# Side-chain swaps in an antibody Fv modelled against a CARDB domain-containing protein

The site on this CARDB domain-containing protein from Streptomyces carminius posed a mixed chemical problem: a strand backbone offered hydrogen bonds, aliphatic side chains lay beside it, and polar and charged groups bordered both. Binding was never measured, and all structures and outcomes here are computed predictions.

Target sequence: MWVSVEVTNQGGESASYEIEIRVTGPEGFNATVRATTNVLAPGEQASQAHTAMDMSGAPVPERAEVSIVSVTRAPS

Starting Fv: VH: QVQLVESGPALVKPTQTLTLTCSFSGFSEIVITVVDSWIRQPPGKALEWLALIPGEEDNSYSSSLKTRLTISKDTSKSQVVLTMTNMDPVDTATYYCARITMTVSESGKLKRLWGRGTLVTVSS VL: QPVLTQPPSASGTPGQRVTISCSGSSSIIGRYDMSWYQQVPGTAPKLLIYGNDRRPSGVPDRFSGSKSATSASLAISGLQSEDEADYYCAALDYSPSPRYVFGGGTKLTVL

Numbering is sequential along each chain, and binder residues are labelled VH or VL. In the starting model, CDR-H1 paired with the backbone of target S4, E6 and T8, CDR-H2 lay near target W2, and CDR-H3 covered target V66 to I68. Each variant was compared with the parent sequence, meaning the best design at that point.

(1) VH I32Y was introduced in CDR-H1, and the predicted outcome was a large decline in binding. The isoleucine had nestled among target V3, V5, I21 and I68, whereas the variant could not be placed reliably. This aliphatic pocket probably could not accommodate a larger ring with a polar hydroxyl.

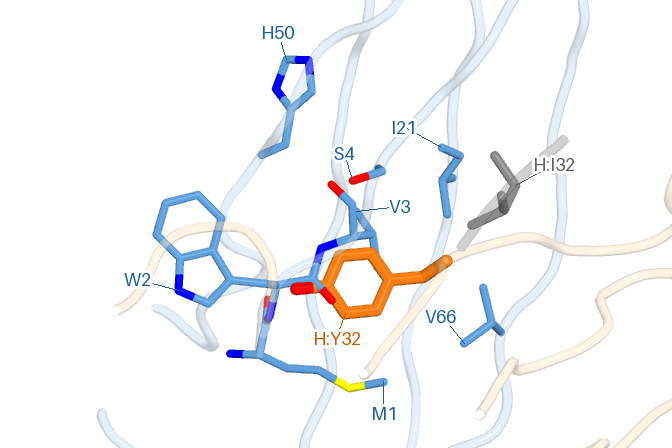
VH I32Y laid onto the parent pose near target V3, I21 and V66, with the old side chain gray, the new one orange and target residues blue. Only one of the repeated predictions is pictured each time, with dashes for its possible hydrogen bonds; the text counts only contacts that most of the models share.

(2) VH S28E (CDR-H1) with VH V104S (CDR-H3) likely made a better binder than the parent. VH E28 grazed target T8 and Q10, where serine had grazed Q10, and VH S104 kept little of valine's packing against target I68. These marginal contacts did not explain the gain. Both swaps were carried forward.

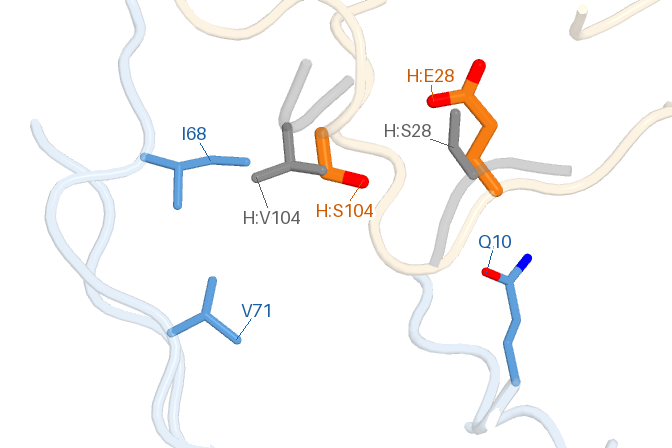
VH S28E and VH V104S with target Q10, I68 and V71.

(3) VH D58S, in CDR-H2, was likely neutral for binding. Serine hydrogen-bonded to target W2 as aspartate had, suggesting that this contact needed no charge. VL D33 gained a hydrogen bond to the target R63 backbone, but the parent was retained.

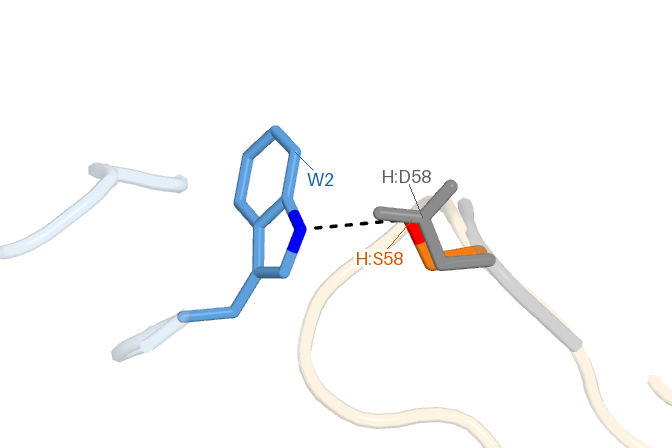
VH D58S with target W2.

(4) VH V31N with VH T33G, both in CDR-H1, was predicted to weaken the interaction. Their backbone bonds to target E6 and S4 survived, and bonding to S4 increased, but VH V34 left target M1 and VH P54 left target W2. Replacing β-branched residues may have made the paired strand less stable.

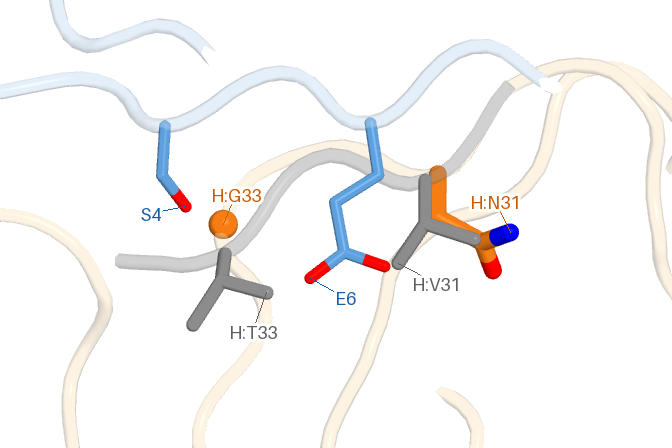
VH V31N and VH T33G with target S4 and E6.

(5) VH L110F (CDR-H3) and VL D33T (CDR-L1) were introduced together, and modelled binding fell sharply. Phenylalanine still rested on target V66, but threonine lost the aspartate's packing and salt bridge with target R63. Either the bulkier ring or the lost charge pair could have contributed.

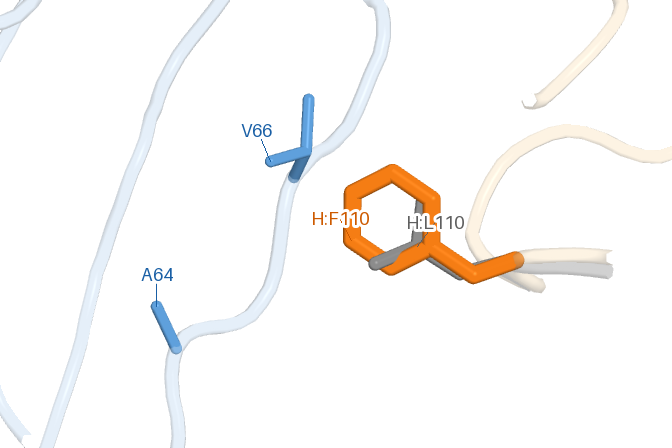
VH L110F with target A64 and V66.

(6) VL N52W, in CDR-L2, gave a binder likely on par with the parent. Asparagine had only skimmed target R63, whereas tryptophan lay against target E62 and R63. The salt bridge to R63 passed from VL D33 to VL D53, so gains and losses may have cancelled.

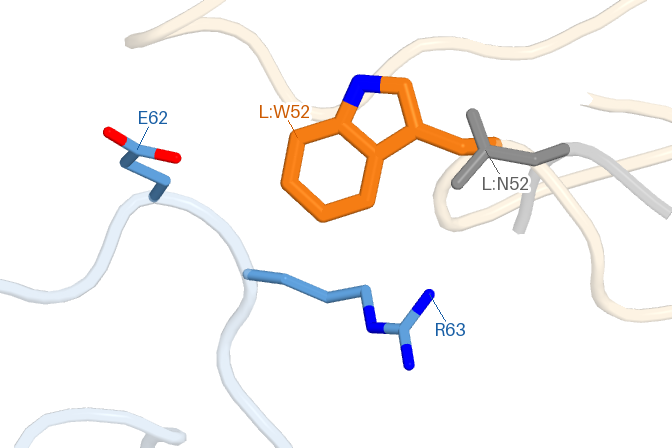
VL N52W with target E62 and R63.

(7) VH F27L (CDR-H1) with VL Y32M (CDR-L1) was likely neutral for binding. Phenylalanine had lightly touched target T8 and Q10, and leucine still brushed Q10. Methionine gave up the tyrosine's packing against target E62. Neither ring appeared essential, and neither swap was kept.

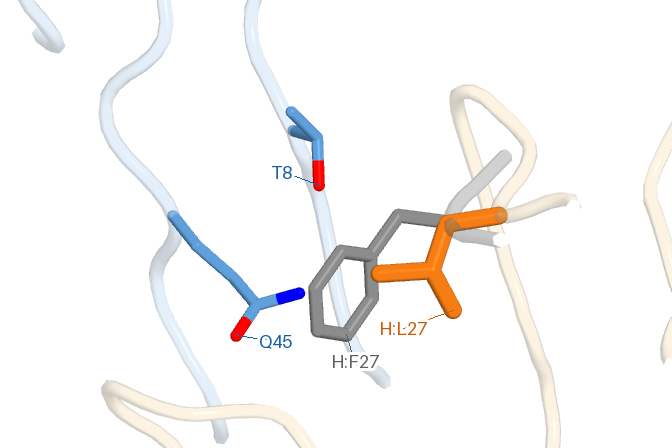
VH F27L with target T8 and Q45.

(8) VH F27L, now paired with VH S104D in CDR-H3, left the predicted interaction about as strong as before. The leucine backbone hydrogen-bonded to target Q10, while aspartate, like serine, scarcely reached target I68. Such a peripheral position could presumably carry a charge without burying it.

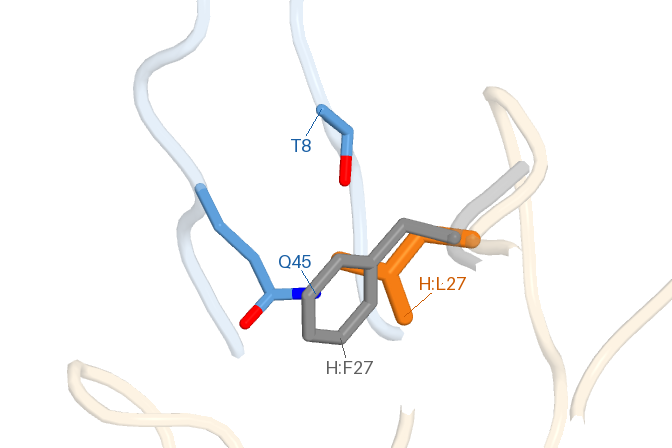
VH F27L with target T8 and Q45.

(9) VH E29D (CDR-H1) and VH G108S (CDR-H3) were made together, and computed binding declined. Aspartate kept the backbone bond to target T8 and leaned on Q10, but lost glutamate's hydrogen bond and packing with target Y17. Contact between VH position 108 and target V66 stayed faint. The shorter acid was a plausible cause, although losing glycine's flexibility could also have mattered.

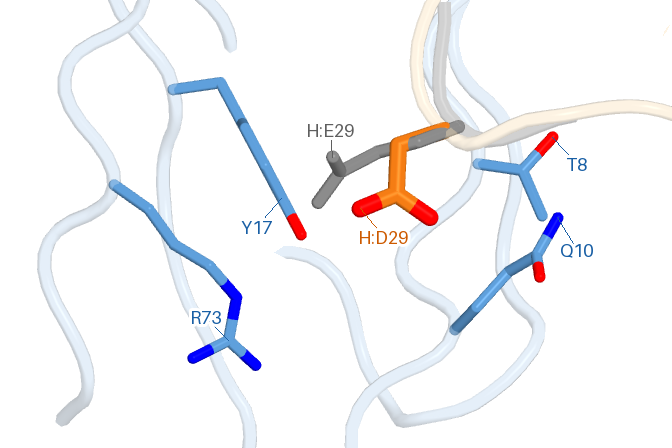
VH E29D with target T8, Q10, Y17 and R73.

(10) VH E29W alone likely gave a poorer binder than the parent. Tryptophan preserved the backbone bond to target T8 and spread across Q10, Y17 and V71, yet the hydrogen bond to Y17 disappeared again. Broader packing apparently could not replace a carboxylate with sufficient reach.

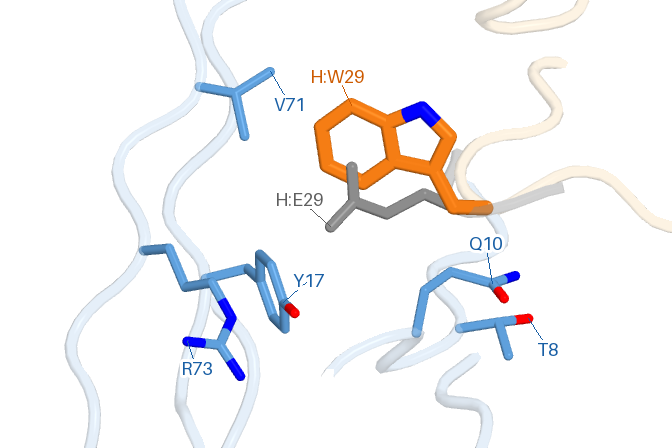
VH E29W with target Q10, Y17, V71 and R73.

(11) VH I32V (CDR-H1) with VH M102Q (CDR-H3) was likely detrimental to binding. Valine still met target I21 and I68, but touched V3 in place of V5. Methionine had covered target V66, S67 and I68, whereas the more polar glutamine only brushed V66. Reduced hydrophobic burial was a reasonable explanation, though the swaps were not separated.

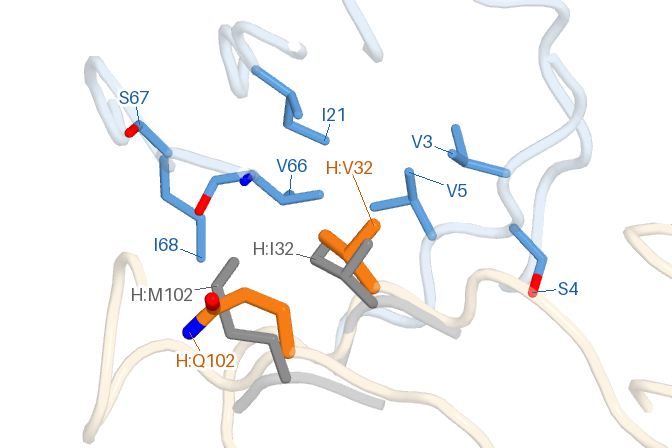
VH I32V and VH M102Q with target V3, V5, I21, V66, S67 and I68.

(12) VH D58P, in CDR-H2, left predicted binding essentially unchanged. Proline lost the hydrogen bond to target W2, while VH E56 settled against W2 and VH I32 added contact with target V3 and V66. The bond seemed either dispensable or compensated.

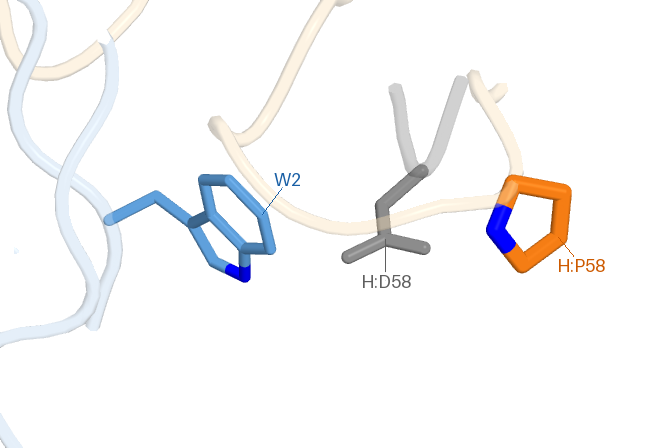
VH D58P with target W2.

(13) VH E57Y (CDR-H2) and VL Y100E (CDR-L3) were introduced, and predicted binding improved. VH E57 had grazed target W2, but neither new residue held a persistent target contact. Elsewhere, VH F24 met target E6 and VH V34 met target V3, while VH S78 lost its hydrogen bond to target Q45. The benefit was probably indirect, and both swaps entered the parent sequence.

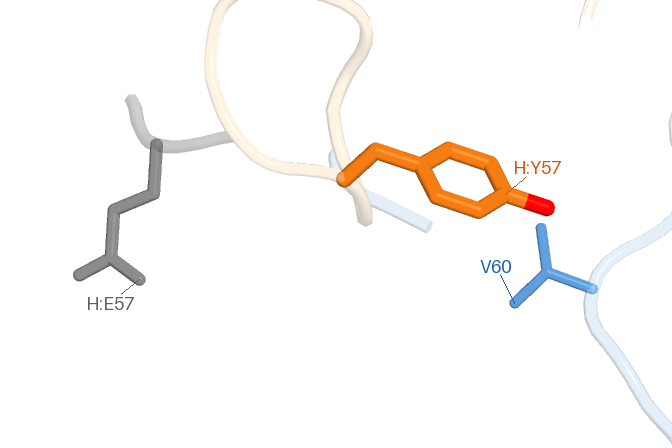
VH E57Y near target V60, with the old binder laid onto the new pose.

(14) VH E56D, in CDR-H2, gave a binder likely comparable to the new parent. Aspartate stayed against target M1 and V60 but lost the hydrogen bond to the M1 backbone. A new backbone bond between VH G55 and target W2 may have offset this.

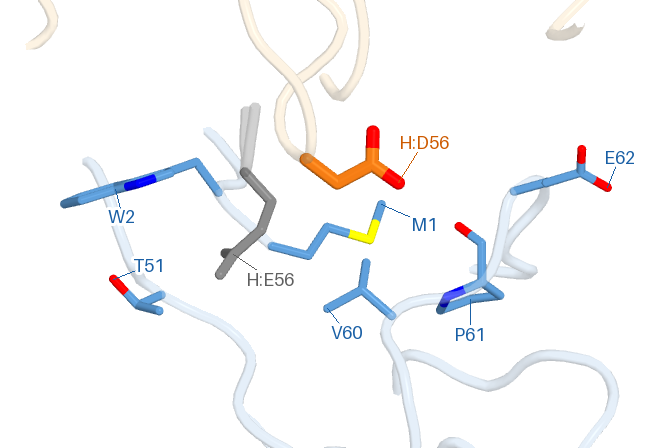
VH E56D with target M1, W2 and V60.

(15) VH I30K with VH T33R, both in CDR-H1, was likely highly detrimental to binding. Isoleucine had rested on target I19, I68 and V71, and threonine had paired with the target S4 backbone. No dependable binding geometry emerged for the variant, perhaps because long cationic side chains were costly to bury along this largely nonpolar surface.

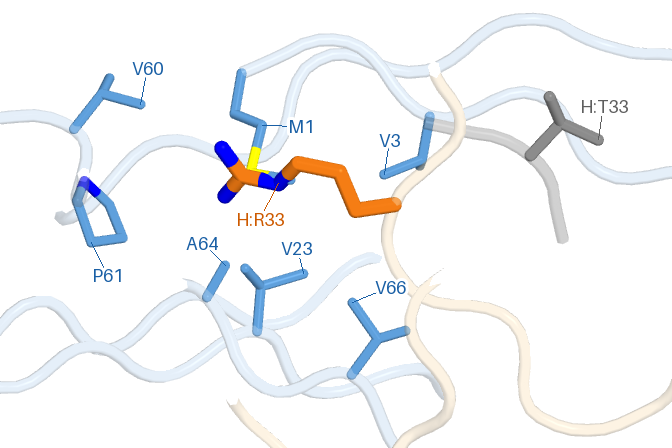
VH T33R laid onto the parent pose near target M1, V3, V60 and V66.

(16) VH E28P (CDR-H1) with VH D58K (CDR-H2) was predicted to weaken the interaction greatly. VH position 28 still only skimmed target Q10, and VH position 58 had no lasting contact before or after. However, VH F24, V34 and K73 lost contacts with target E6, V3 and S4, respectively. Proline may have distorted the approach to the paired strand, but the charge reversal could not be excluded.

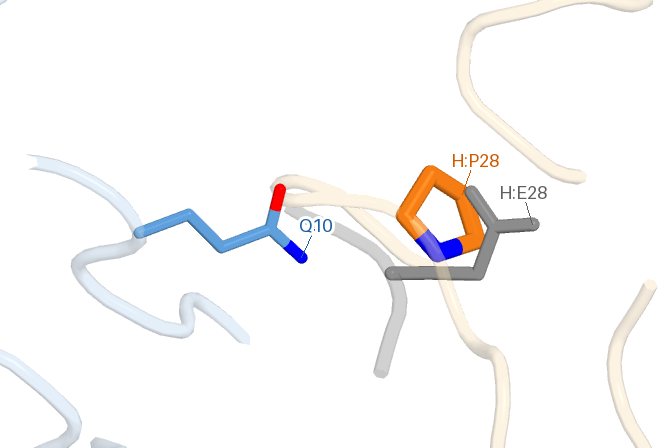
VH E28P with target Q10.

(17) VH G26D was made in CDR-H1, and the computed outcome was improved binding. Neither residue steadily engaged the target, although VL Y94 gained a hydrogen bond to the target E62 backbone. Local contacts offered no explanation, leaving loop conformation or charge as possibilities. The swap was carried forward.

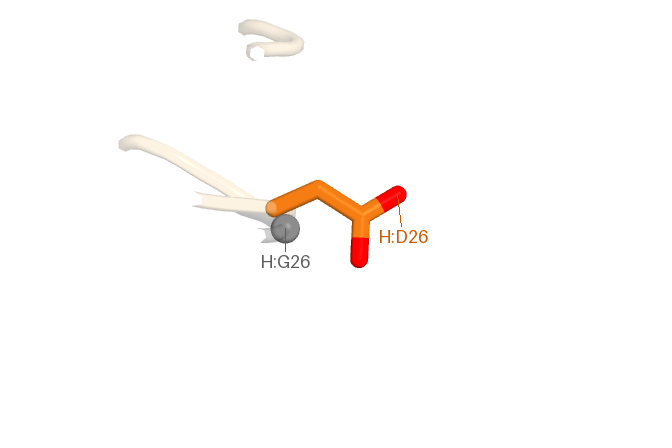
VH G26D, with no target residue close enough to be drawn.

(18) VH V34I (CDR-H1) with VL D33E (CDR-L1) likely bound about as well as the parent, which was retained. Isoleucine met target M1 as valine had, while glutamate lost the salt bridge to target R63. That bridge thus seemed dispensable here, which cast some suspicion on VH L110F in variant 5 without isolating it.

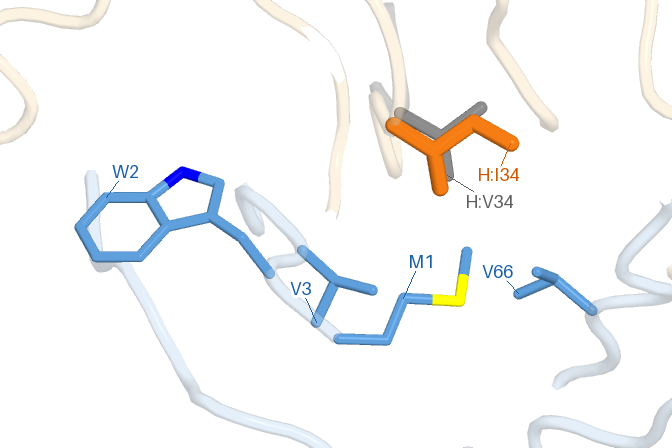
VH V34I with target M1, W2, V3 and V66.

The best design was variant 17, which combined VH G26D, S28E, E57Y and V104S with VL Y100E. It was predicted to bind far better than the starting Fv, and its interface was modelled with confidence.

Final Fv: VH: QVQLVESGPALVKPTQTLTLTCSFSDFEEIVITVVDSWIRQPPGKALEWLALIPGEYDNSYSSSLKTRLTISKDTSKSQVVLTMTNMDPVDTATYYCARITMTSSESGKLKRLWGRGTLVTVSS VL: QPVLTQPPSASGTPGQRVTISCSGSSSIIGRYDMSWYQQVPGTAPKLLIYGNDRRPSGVPDRFSGSKSATSASLAISGLQSEDEADYYCAALDYSPSPREVFGGGTKLTVL

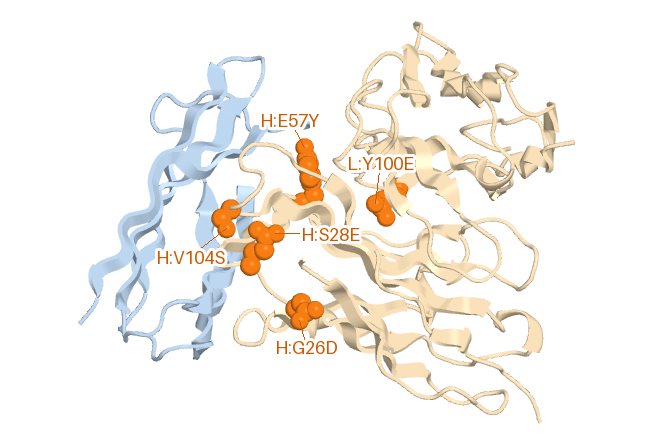
The final complex, with the target pale blue, the binder pale orange and side chains that differ from the start as orange spheres.

Overall, the predictions favored a CDR-H1 strand in which VH E29, V31 and T33 paired with the backbone of target T8, E6 and S4, probably helped by β-branching at the latter two binder positions. Glutamate suited VH position 29, where it reached target Y17. Nonpolar, nonaromatic side chains at VH I30, I32, M102 and L110 covered target I19, I21, V66, I68 and V71, although of these binder positions only 32 was varied alone.

The models disfavored tyrosine at VH 32 and tryptophan at VH 29. Paired swaps also argued, less directly, against positive charges or glycine in the strand, proline just before it, a polar residue at VH 102 and a ring at VH 110. VH 27, VH 56 and VL 52 tolerated the replacements tried. Every predicted gain kept the core residues and came from peripheral swaps whose new side chains, mostly acidic or small and polar, made little or no contact with the target.